Designing an antibody Fv against glutaredoxin 2

The target is glutaredoxin 2 from Exiguobacterium, or possibly one domain of it.

Target sequence: MMPSKEHTTLTLYSRPGCTLCEEAAFLLDFVLDEFPDWTFEEVNIEEDAALSLRFLYEIPVVMHQSEIWSYGKFETETIRNRLLEKS

The site centres on a helix that mixes acidic and hydrophobic side chains, together with a neighbouring strand and loops.

Starting Fv: VH: EVQLVESGAEVKKPGSSVKVSCMASGGRIDDHIISWVRQAPGQGLEWMGGITPSDGTTNYAQKFQGRVTITADASTSTVYMELSSLRSEDTAVYYCARAFKKRLFAKNPNPMTVWGQGTTVTVSS VL: QSALTQPASLSGSPGQSITISCSGSSSDIGDDNSVSWYQQHPGKAPKLIIYDDSNRLSGVSDRLSGSKSGTTASLTISGLQAEDEADYYCSSNGDNDKYVFGGGTKLTVL

Folding the sequences together gives this model.
């Protein structure tokens, strides 16, 4: 049975004007070159009041399913290690 | 790891066309842009244009508009660059290079993170 | 035509610092543009070293640093080593997914 796309899709919580979030998106793309079955999507927290309340001071937030893998300054090795554990 | 492998060297006569291929392997394929950058002997890098393989959208440098055509074949993960009406000054090494597609809030396109080995095209009579 | 201007050549001795400049018009290299730097050793394809003006790509030595002020970007290499001998290109990553390269700088380590 093939896993659903949710098993290999990360979510990057972000907003317009977040310089750290722009850097995180680039670094995440760069890390995922090592993991071709994985991808990510961006979510604008400003479009949802609950997301803003939850993540405003935490962005960029990288999440897999319901588990936060990273928040604040993006740490490439942290994300790489989490991906290695899933492989 | 991501690799870009280009087709072999070409020798062409003035007035003819050349079509160079660039095959991508490894990495993700849907979130990328493939550009073509050339380098004449002893000269600098010159961006010619690019394509987003997922939807076929192209963007060409003004200098090459009308002479260059960039296409993609998703079934083979291959991008092609065709340059027509060749002249001696088109003698160069032609590189393909890959950049990540611009993300939702990015202001600028991403830099080229992976490069092919280059294809030498020689135009002489 | 709007091109990024770099010195054609520079040289330095091992251990010295050198700075390669890259200047252009405000539309090619200004507040709204992102500057990248590529290193090219003889016979090799270019390699990205600096992106978004000052960010080093993973694996690039911390001896290399980038900056931008006004319409001039700079690449500084400290502690010059023989392996730094290469051609260096700046690039502007502007809007509409168009790219502009500088003319390149041949760096010689003597």
């Amino acid at each position: 049975m093939m896993p659903s796309k949710e098993h290999t899709t990360l979510t990057l919580y972000s907003r317009p004007g977040c310089t750290l979030c722009e850097e995180a998106a680039f670094l995440l793309d760069f890390v995922l070159d090592e993991f071709p079955d994985w991808t990510f999507e961006e979510v604008n927290i400003e479009e949802d009041a609950a997301l803003s309340l939850r993540f405003l001071y935490e962005i960029p937030v990288v999440m897999h399913q319901s588990e936060i893998w990273s928040y604040g300054k993006f740490e490439t090795e942290t994300i790489r290690n989490r991906l290695l554990e899933k492989s | 790891e991501v690799q870009l492998v280009e087709s072999g060297a070409e020798v062409k006569k003035p007035g003819s066309s050349v079509k160079v291929s660039c095959m991508a392997s490894g990495g993700r394929i849907d979130d990328h842009i493939i550009s073509w950058v050339r380098q004449a002997p002893g000269q600098g890098l010159e961006w010619m244009g690019g394509i987003t393989p997922s939807d076929g959208t192209t963007n060409y440098a003004q200098k090459f508009q009308g002479r260059v055509t960039i296409t993609a074949d998703a079934s083979t993960s291959t991008v092609y660059m065709e340059l027509s009406s060749l002249r001696s000054e088109d003698t160069a090494v032609y590189y393909c290079a890959r950049a990540f597609k611009k993300r939702l809030f990015a202001k600028n396109p991403n830099p080229m993170t992976v490069w092919g080995q280059g294809t030498t095209v020689t135009v002489s009579s | 035509q709007s091109a990024l201007t770099q010195p054609a050549s520079l040289s330095g001795s091992p251990g010295q610092s050198i700075t390669i400049s890259c200047s252009g018009s405000s539309s090619d290299i200004g507040d709204d543009n992102s500057v990248s730097w590529y290193q090219q050793h003889p016979g090799k394809a270019p390699k990205l070293i600096i992106y978004d003006d000052s960010n080093r790509l993973s694996g690039v030595s911390d001896r290399l640093s980038g900056s931008k002020s006004g319409t001039t970007a700079s690449l500084t290499i400290s502690g010059l080593q023989a392996e730094d001998e290469a051609d260096y290109y700046c690039s502007s990553n502007g809007d509409n997914d168009k790219y502009v390269f500088g003319g390149g700088t041949k760096l010689t380590v003597l």

Numbering is sequential along each chain. Binder residues are marked VH or VL, and unmarked residues belong to the target. Every structure and binding effect described here is a computed prediction, not a measurement.

1. What follows from VH K102F, at a CDR-H3 lysine with no steady target contact? The modelled interaction gets stronger, and this candidate becomes the running best. The pose shifts, and the ring rests against Glu22, Ala25 and Glu42, probably covering surface that the flexible lysine left open.

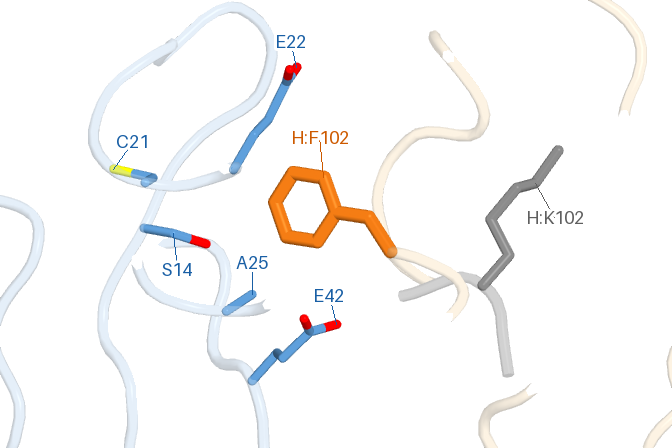
VH K102F near Glu22, Ala25 and Glu42, with the old side chain gray, the new one orange and target residues blue. Here and below, any dashes link polar atoms that lie close in one sampled model; only those that persist from model to model count as bonds in the text.

2. VH Phe100 in CDR-H3 touches Ala25, Asp29 and Phe40, while framework VL Tyr51 hydrogen-bonds to Glu23 and lies against Phe26 and Leu27. How do VH F100H and VL Y51V fare together? They are predicted to be very damaging. In a shifted pose, the histidine misses Ala25 and the valine keeps only Phe26. Either loss could be responsible.

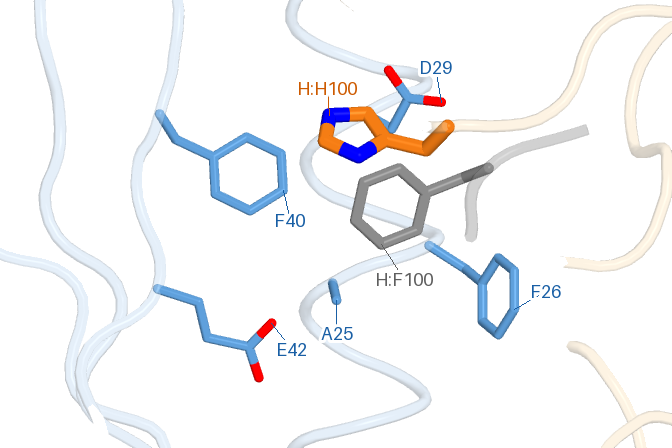
VH F100H beside Ala25, Asp29 and Phe40.

3. What about VL Y51S alone, at that tyrosine spanning Glu23, Phe26 and Leu27? The modelled interaction gets weaker. Serine touches only Phe26, and VL Asp52 now sits near the like-charged Glu23. Despite its hydroxyl, serine seems too short to replace tyrosine's hydrogen bond.

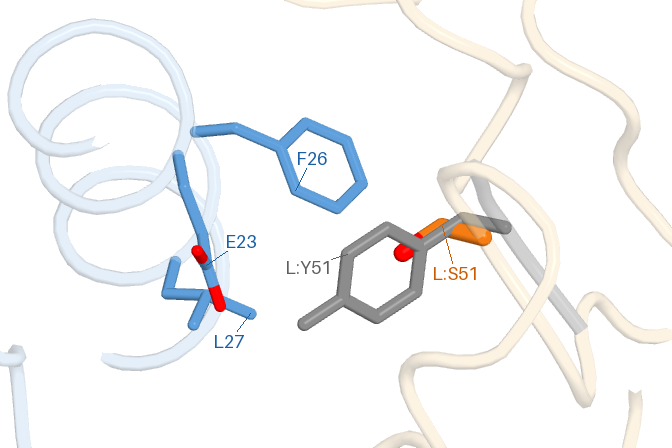
VL Y51S with Glu23, Phe26 and Leu27.

4. VH Phe105 in CDR-H3 leans on the loop residues Arg15 and Pro16. What happens when VH F105M accompanies VL Y51G, at the tyrosine bonded to Glu23? The pair is predicted to be damaging. Methionine retains only Pro16 and glycine makes no lasting contact, so lost packing at either position may be the cause.

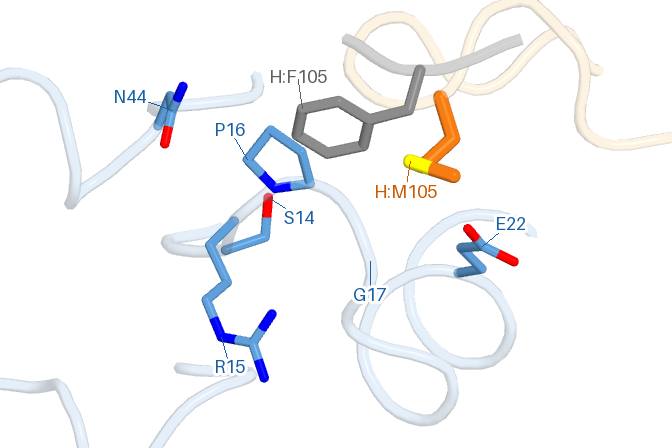
VH F105M near Arg15 and Pro16.

5. VH Thr113 in CDR-H3 and VL Leu57 in CDR-L2 both contact Phe26 and Phe30. What do VH T113S and VL L57A do? The modelled interaction weakens. The pose moves, with serine keeping both contacts and alanine neither. Reduced hydrophobic cover over these rings is a plausible reason, though neither mutation is tested alone.

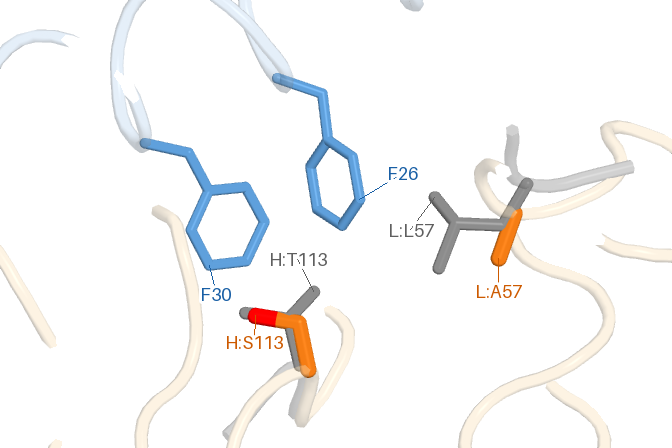
VH T113S and VL L57A by Phe26 and Phe30, with the old binder laid onto the new pose.

6. VH His32 in CDR-H1 hydrogen-bonds to Asp29, and VH Phe105 still meets Arg15 and Pro16. How does the design respond to VH H32K with VH F105H? This candidate is predicted to be advantageous and becomes the running best. The lysine forms a salt bridge with Asp29, while VH Arg98 loses its own. The new histidine hydrogen-bonds to Ser14 and Glu42 and touches Glu22. Both side chains appear suited to this polar, acidic surface.

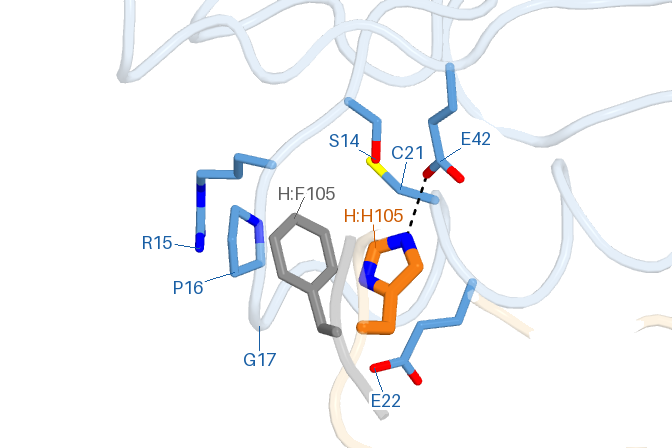
VH F105H among Ser14, Arg15, Pro16, Glu22 and Glu42.

7. VH Phe102 now sits against Glu22 and Ala25, and VL Leu57 against Phe30. What is the effect of VH F102Y plus VL L57R? The modelled interaction gets much weaker. As the pose shifts, the tyrosine trades Ala25 for Phe26 and the arginine finds no steady partner. Added polarity may suit one or both positions poorly.

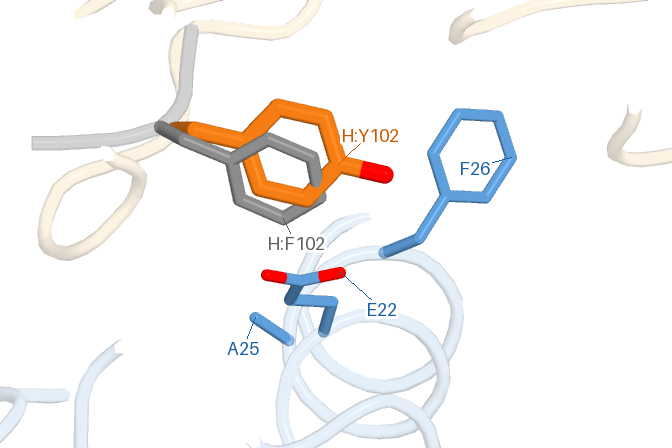
VH F102Y beside Glu22, Ala25 and Phe26.

8. VH Phe100 contacts Ala25, Phe26, Asp29 and Phe40, whereas VL Ser34 in CDR-L1 has no stable contact. Where do VH F100Y and VL S34Y lead? The modelled interaction strengthens, making this the running best. VH Tyr100 keeps all those partners except Phe26, VL Tyr34 stays clear of the target, and VH Lys107 reaches Glu22. These contacts do not clearly explain the gain or assign it to either mutation.

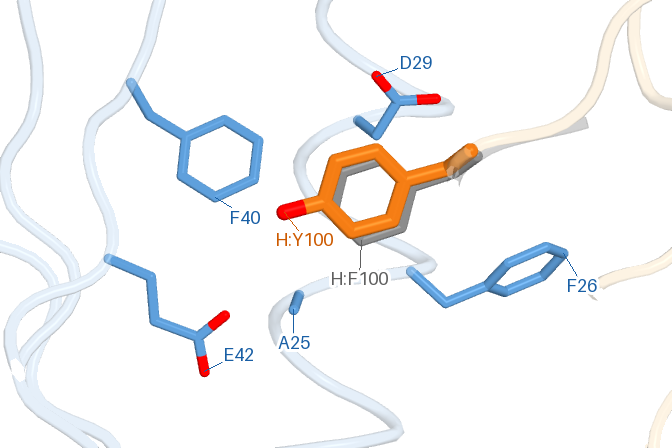
VH F100Y with Ala25, Phe26, Asp29 and Phe40.

9. VH Arg28 in CDR-H1 hydrogen-bonds to the Phe40 backbone and forms a salt bridge with Glu41, while VH Leu104 in CDR-H3 touches Glu42 and Asn44. What comes of VH R28S with VH L104V? The combination is predicted to be strongly damaging. Neither shorter side chain holds a contact, and VH His105 loses both hydrogen bonds. Gripping the strand probably requires more reach.

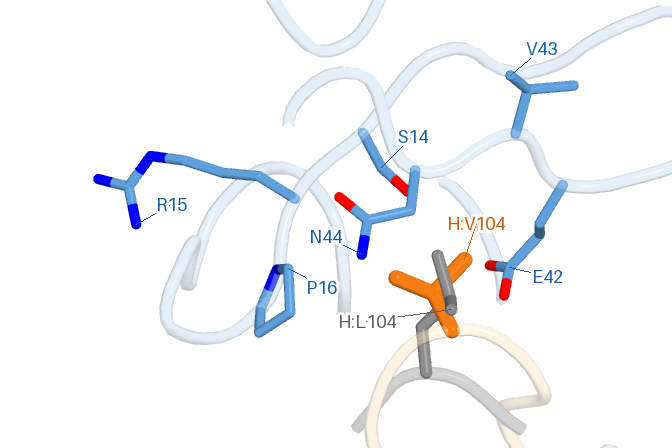
VH L104V near Glu42 and Asn44.

10. VH Asp31 in CDR-H1 lies close to the like-charged Asp29. How does VH D31F fare alongside VH L104R, at the leucine touching Glu42 and Asn44? The modelled interaction becomes far weaker. The phenylalanine has no steady contact, the arginine leaves the strand for a salt bridge with Glu22, and VH Arg28 loses its bridge to Glu41. Better charge pairing apparently fails to offset the disturbed strand contacts.

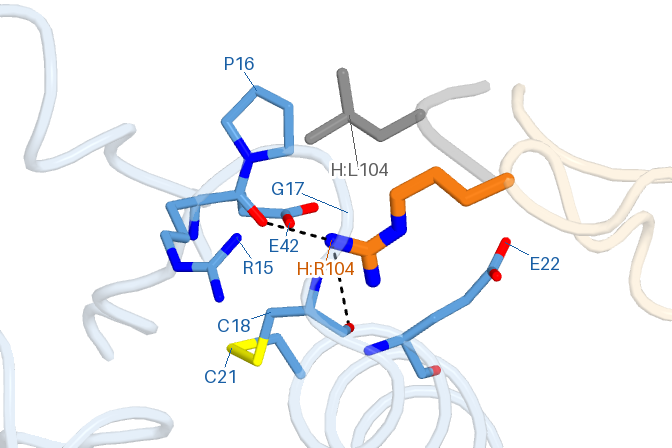
VH L104R near Glu22 and Glu42, with the old binder laid onto the new pose.

11. Between them, VH Tyr100 and VH Phe102 cover Glu22, Ala25, Asp29 and Phe40. What if they undergo Y100N and F102N? The predicted damage is large. Only the contact from VH position 100 to Asp29 survives, and VH Arg28 lets go of the strand. Small amides probably cannot fill the space the rings occupied.

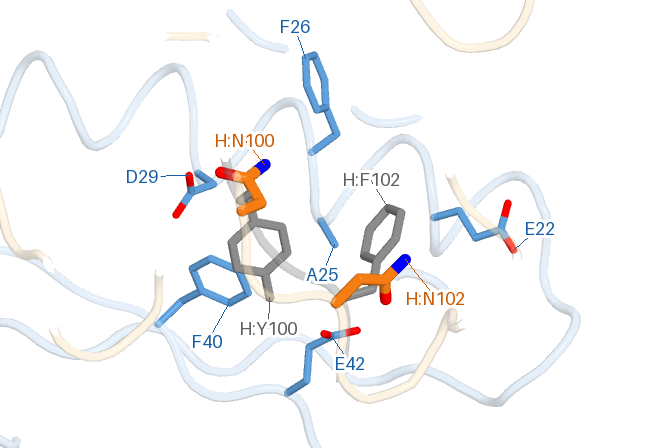
VH Y100N and VH F102N with Glu22, Ala25, Asp29 and Phe40.

12. VH His105 hydrogen-bonds to Ser14 and Glu42 and touches Cys21 and Glu22. What does the reversion VH H105F bring? The modelled interaction gets weaker. Phenylalanine meets Arg15, Pro16 and Glu22 but cannot make those side-chain hydrogen bonds. This single mutation suggests that histidine contributed to the gain in candidate 6.

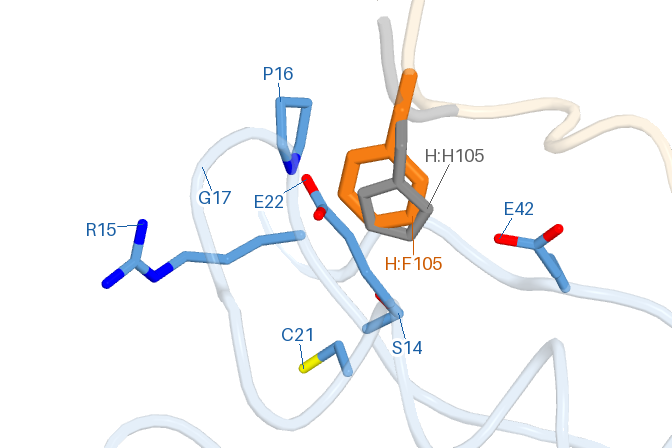
VH H105F among Ser14, Arg15, Pro16, Glu22 and Glu42.

13. How does VL Y51I do, at the tyrosine bonded to Glu23 and resting on Phe26 and Leu27? It is predicted to be highly damaging. Isoleucine keeps only Phe26, and farther away VH Arg28 loses its strand contacts. Every replacement tried here forfeits Glu23 and Leu27, suggesting that both the ring and its hydroxyl matter.

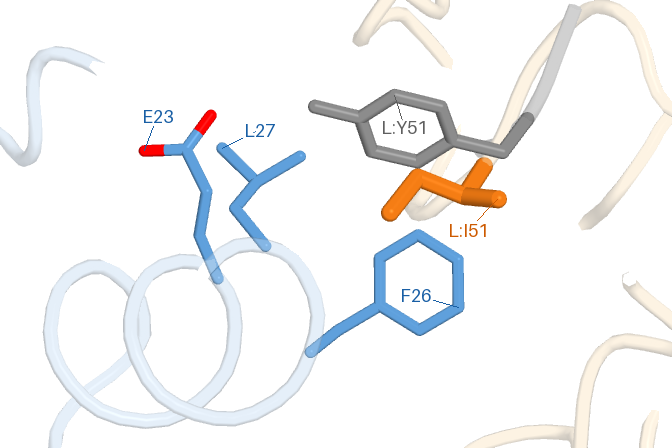
VL Y51I with Glu23, Phe26 and Leu27.

14. VH Gly26 in CDR-H1 only grazes Pro36, and VH Pro111 in CDR-H3 rests on Phe26. What results from VH G26I with VH P111S? The modelled interaction weakens sharply. Isoleucine packs against Pro36 and serine retains Phe26, but hydrogen bonds from VH Arg28 to Phe40 and VH His105 to Ser14 disappear. Replacing glycine or proline may alter loop shape.

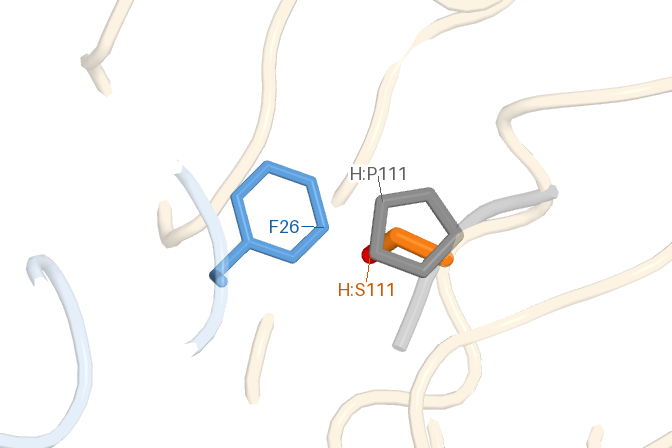
VH P111S beside Phe26.

15. VH Gly27 in CDR-H1 shares a backbone hydrogen bond with Pro36, and VH Tyr100 contacts Ala25, Asp29 and Phe40. How do VH G27Y and VH Y100S turn out? Together they are predicted to be severely damaging. The pose changes, and the new tyrosine loses Pro36. Serine hydrogen-bonds to Asp29 and touches Phe26, but gives up Ala25 and Phe40. Lost backbone flexibility, lost ring packing or both could explain it.

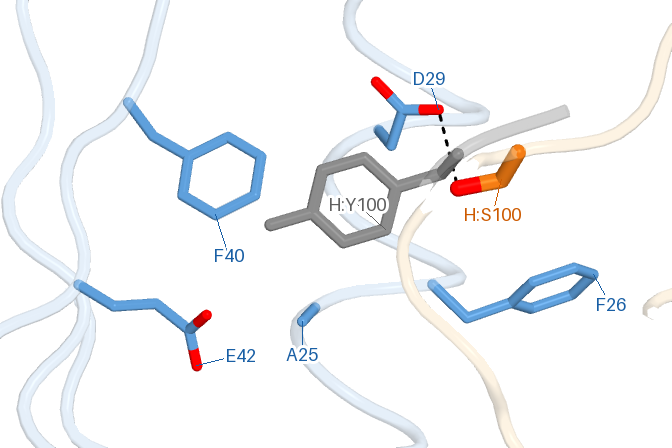
VH Y100S with Ala25, Phe26, Asp29 and Phe40.

16. In CDR-H3, VH Pro109 has no regular target contact and VH Asn110 touches Phe26. What do VH P109I and VH N110E change? The modelled interaction gets much weaker. The contacts at both positions stay the same and offer no explanation, though a looser loop or extra negative charge near an acidic surface might contribute.

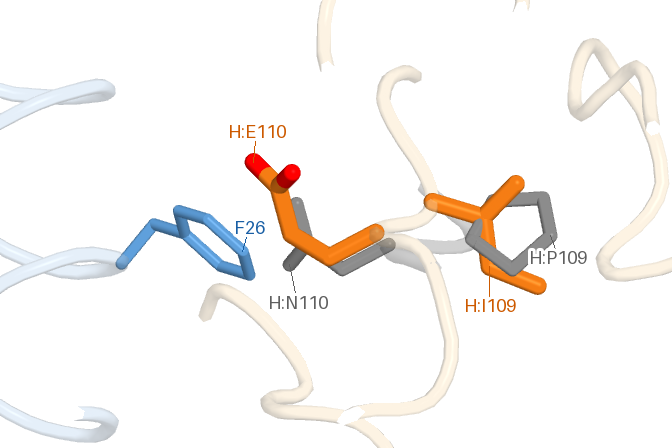
VH N110E and VH P109I, with Phe26.

The best design overall is candidate 8, carrying VH H32K, F100Y, K102F and F105H with VL S34Y. Its modelled interaction is much stronger than the starting design's, and its interface is predicted with confidence.

Final Fv: VH: EVQLVESGAEVKKPGSSVKVSCMASGGRIDDKIISWVRQAPGQGLEWMGGITPSDGTTNYAQKFQGRVTITADASTSTVYMELSSLRSEDTAVYYCARAYKFRLHAKNPNPMTVWGQGTTVTVSS VL: QSALTQPASLSGSPGQSITISCSGSSSDIGDDNYVSWYQQHPGKAPKLIIYDDSNRLSGVSDRLSGSKSGTTASLTISGLQAEDEADYYCSSNGDNDKYVFGGGTKLTVL

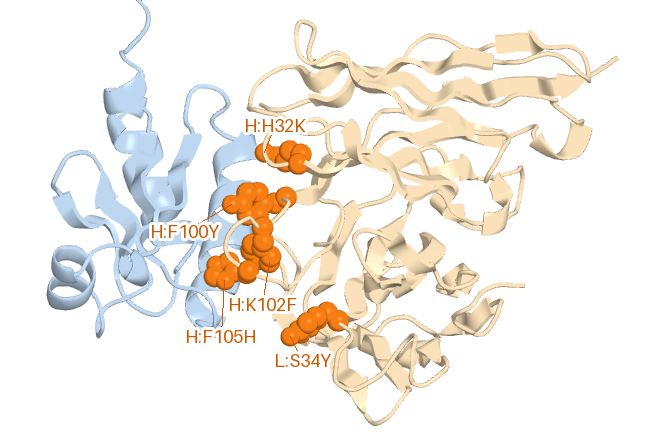
The final complex, with the target pale blue, the binder pale orange and side chains that differ from the start as orange spheres.

Against this target, the predictions favor aromatic rings over the patch around Ala25, with tyrosine at VH 100 and phenylalanine at VH 102. They also favor tyrosine at VL 51, linking Glu23 to Phe26 and Leu27, and histidine at VH 105, bonding to Ser14 and Glu42.

With less certainty, since these positions changed only in pairs, they favor lysine at VH 32 for Asp29, arginine at VH 28 and leucine at VH 104 for the strand, and leucine at VL 57 for Phe30. The predictions argue against shrinking these side chains, against trading strand contacts for a new salt bridge, and, tentatively, against replacing the glycines of CDR-H1 or the prolines of CDR-H3.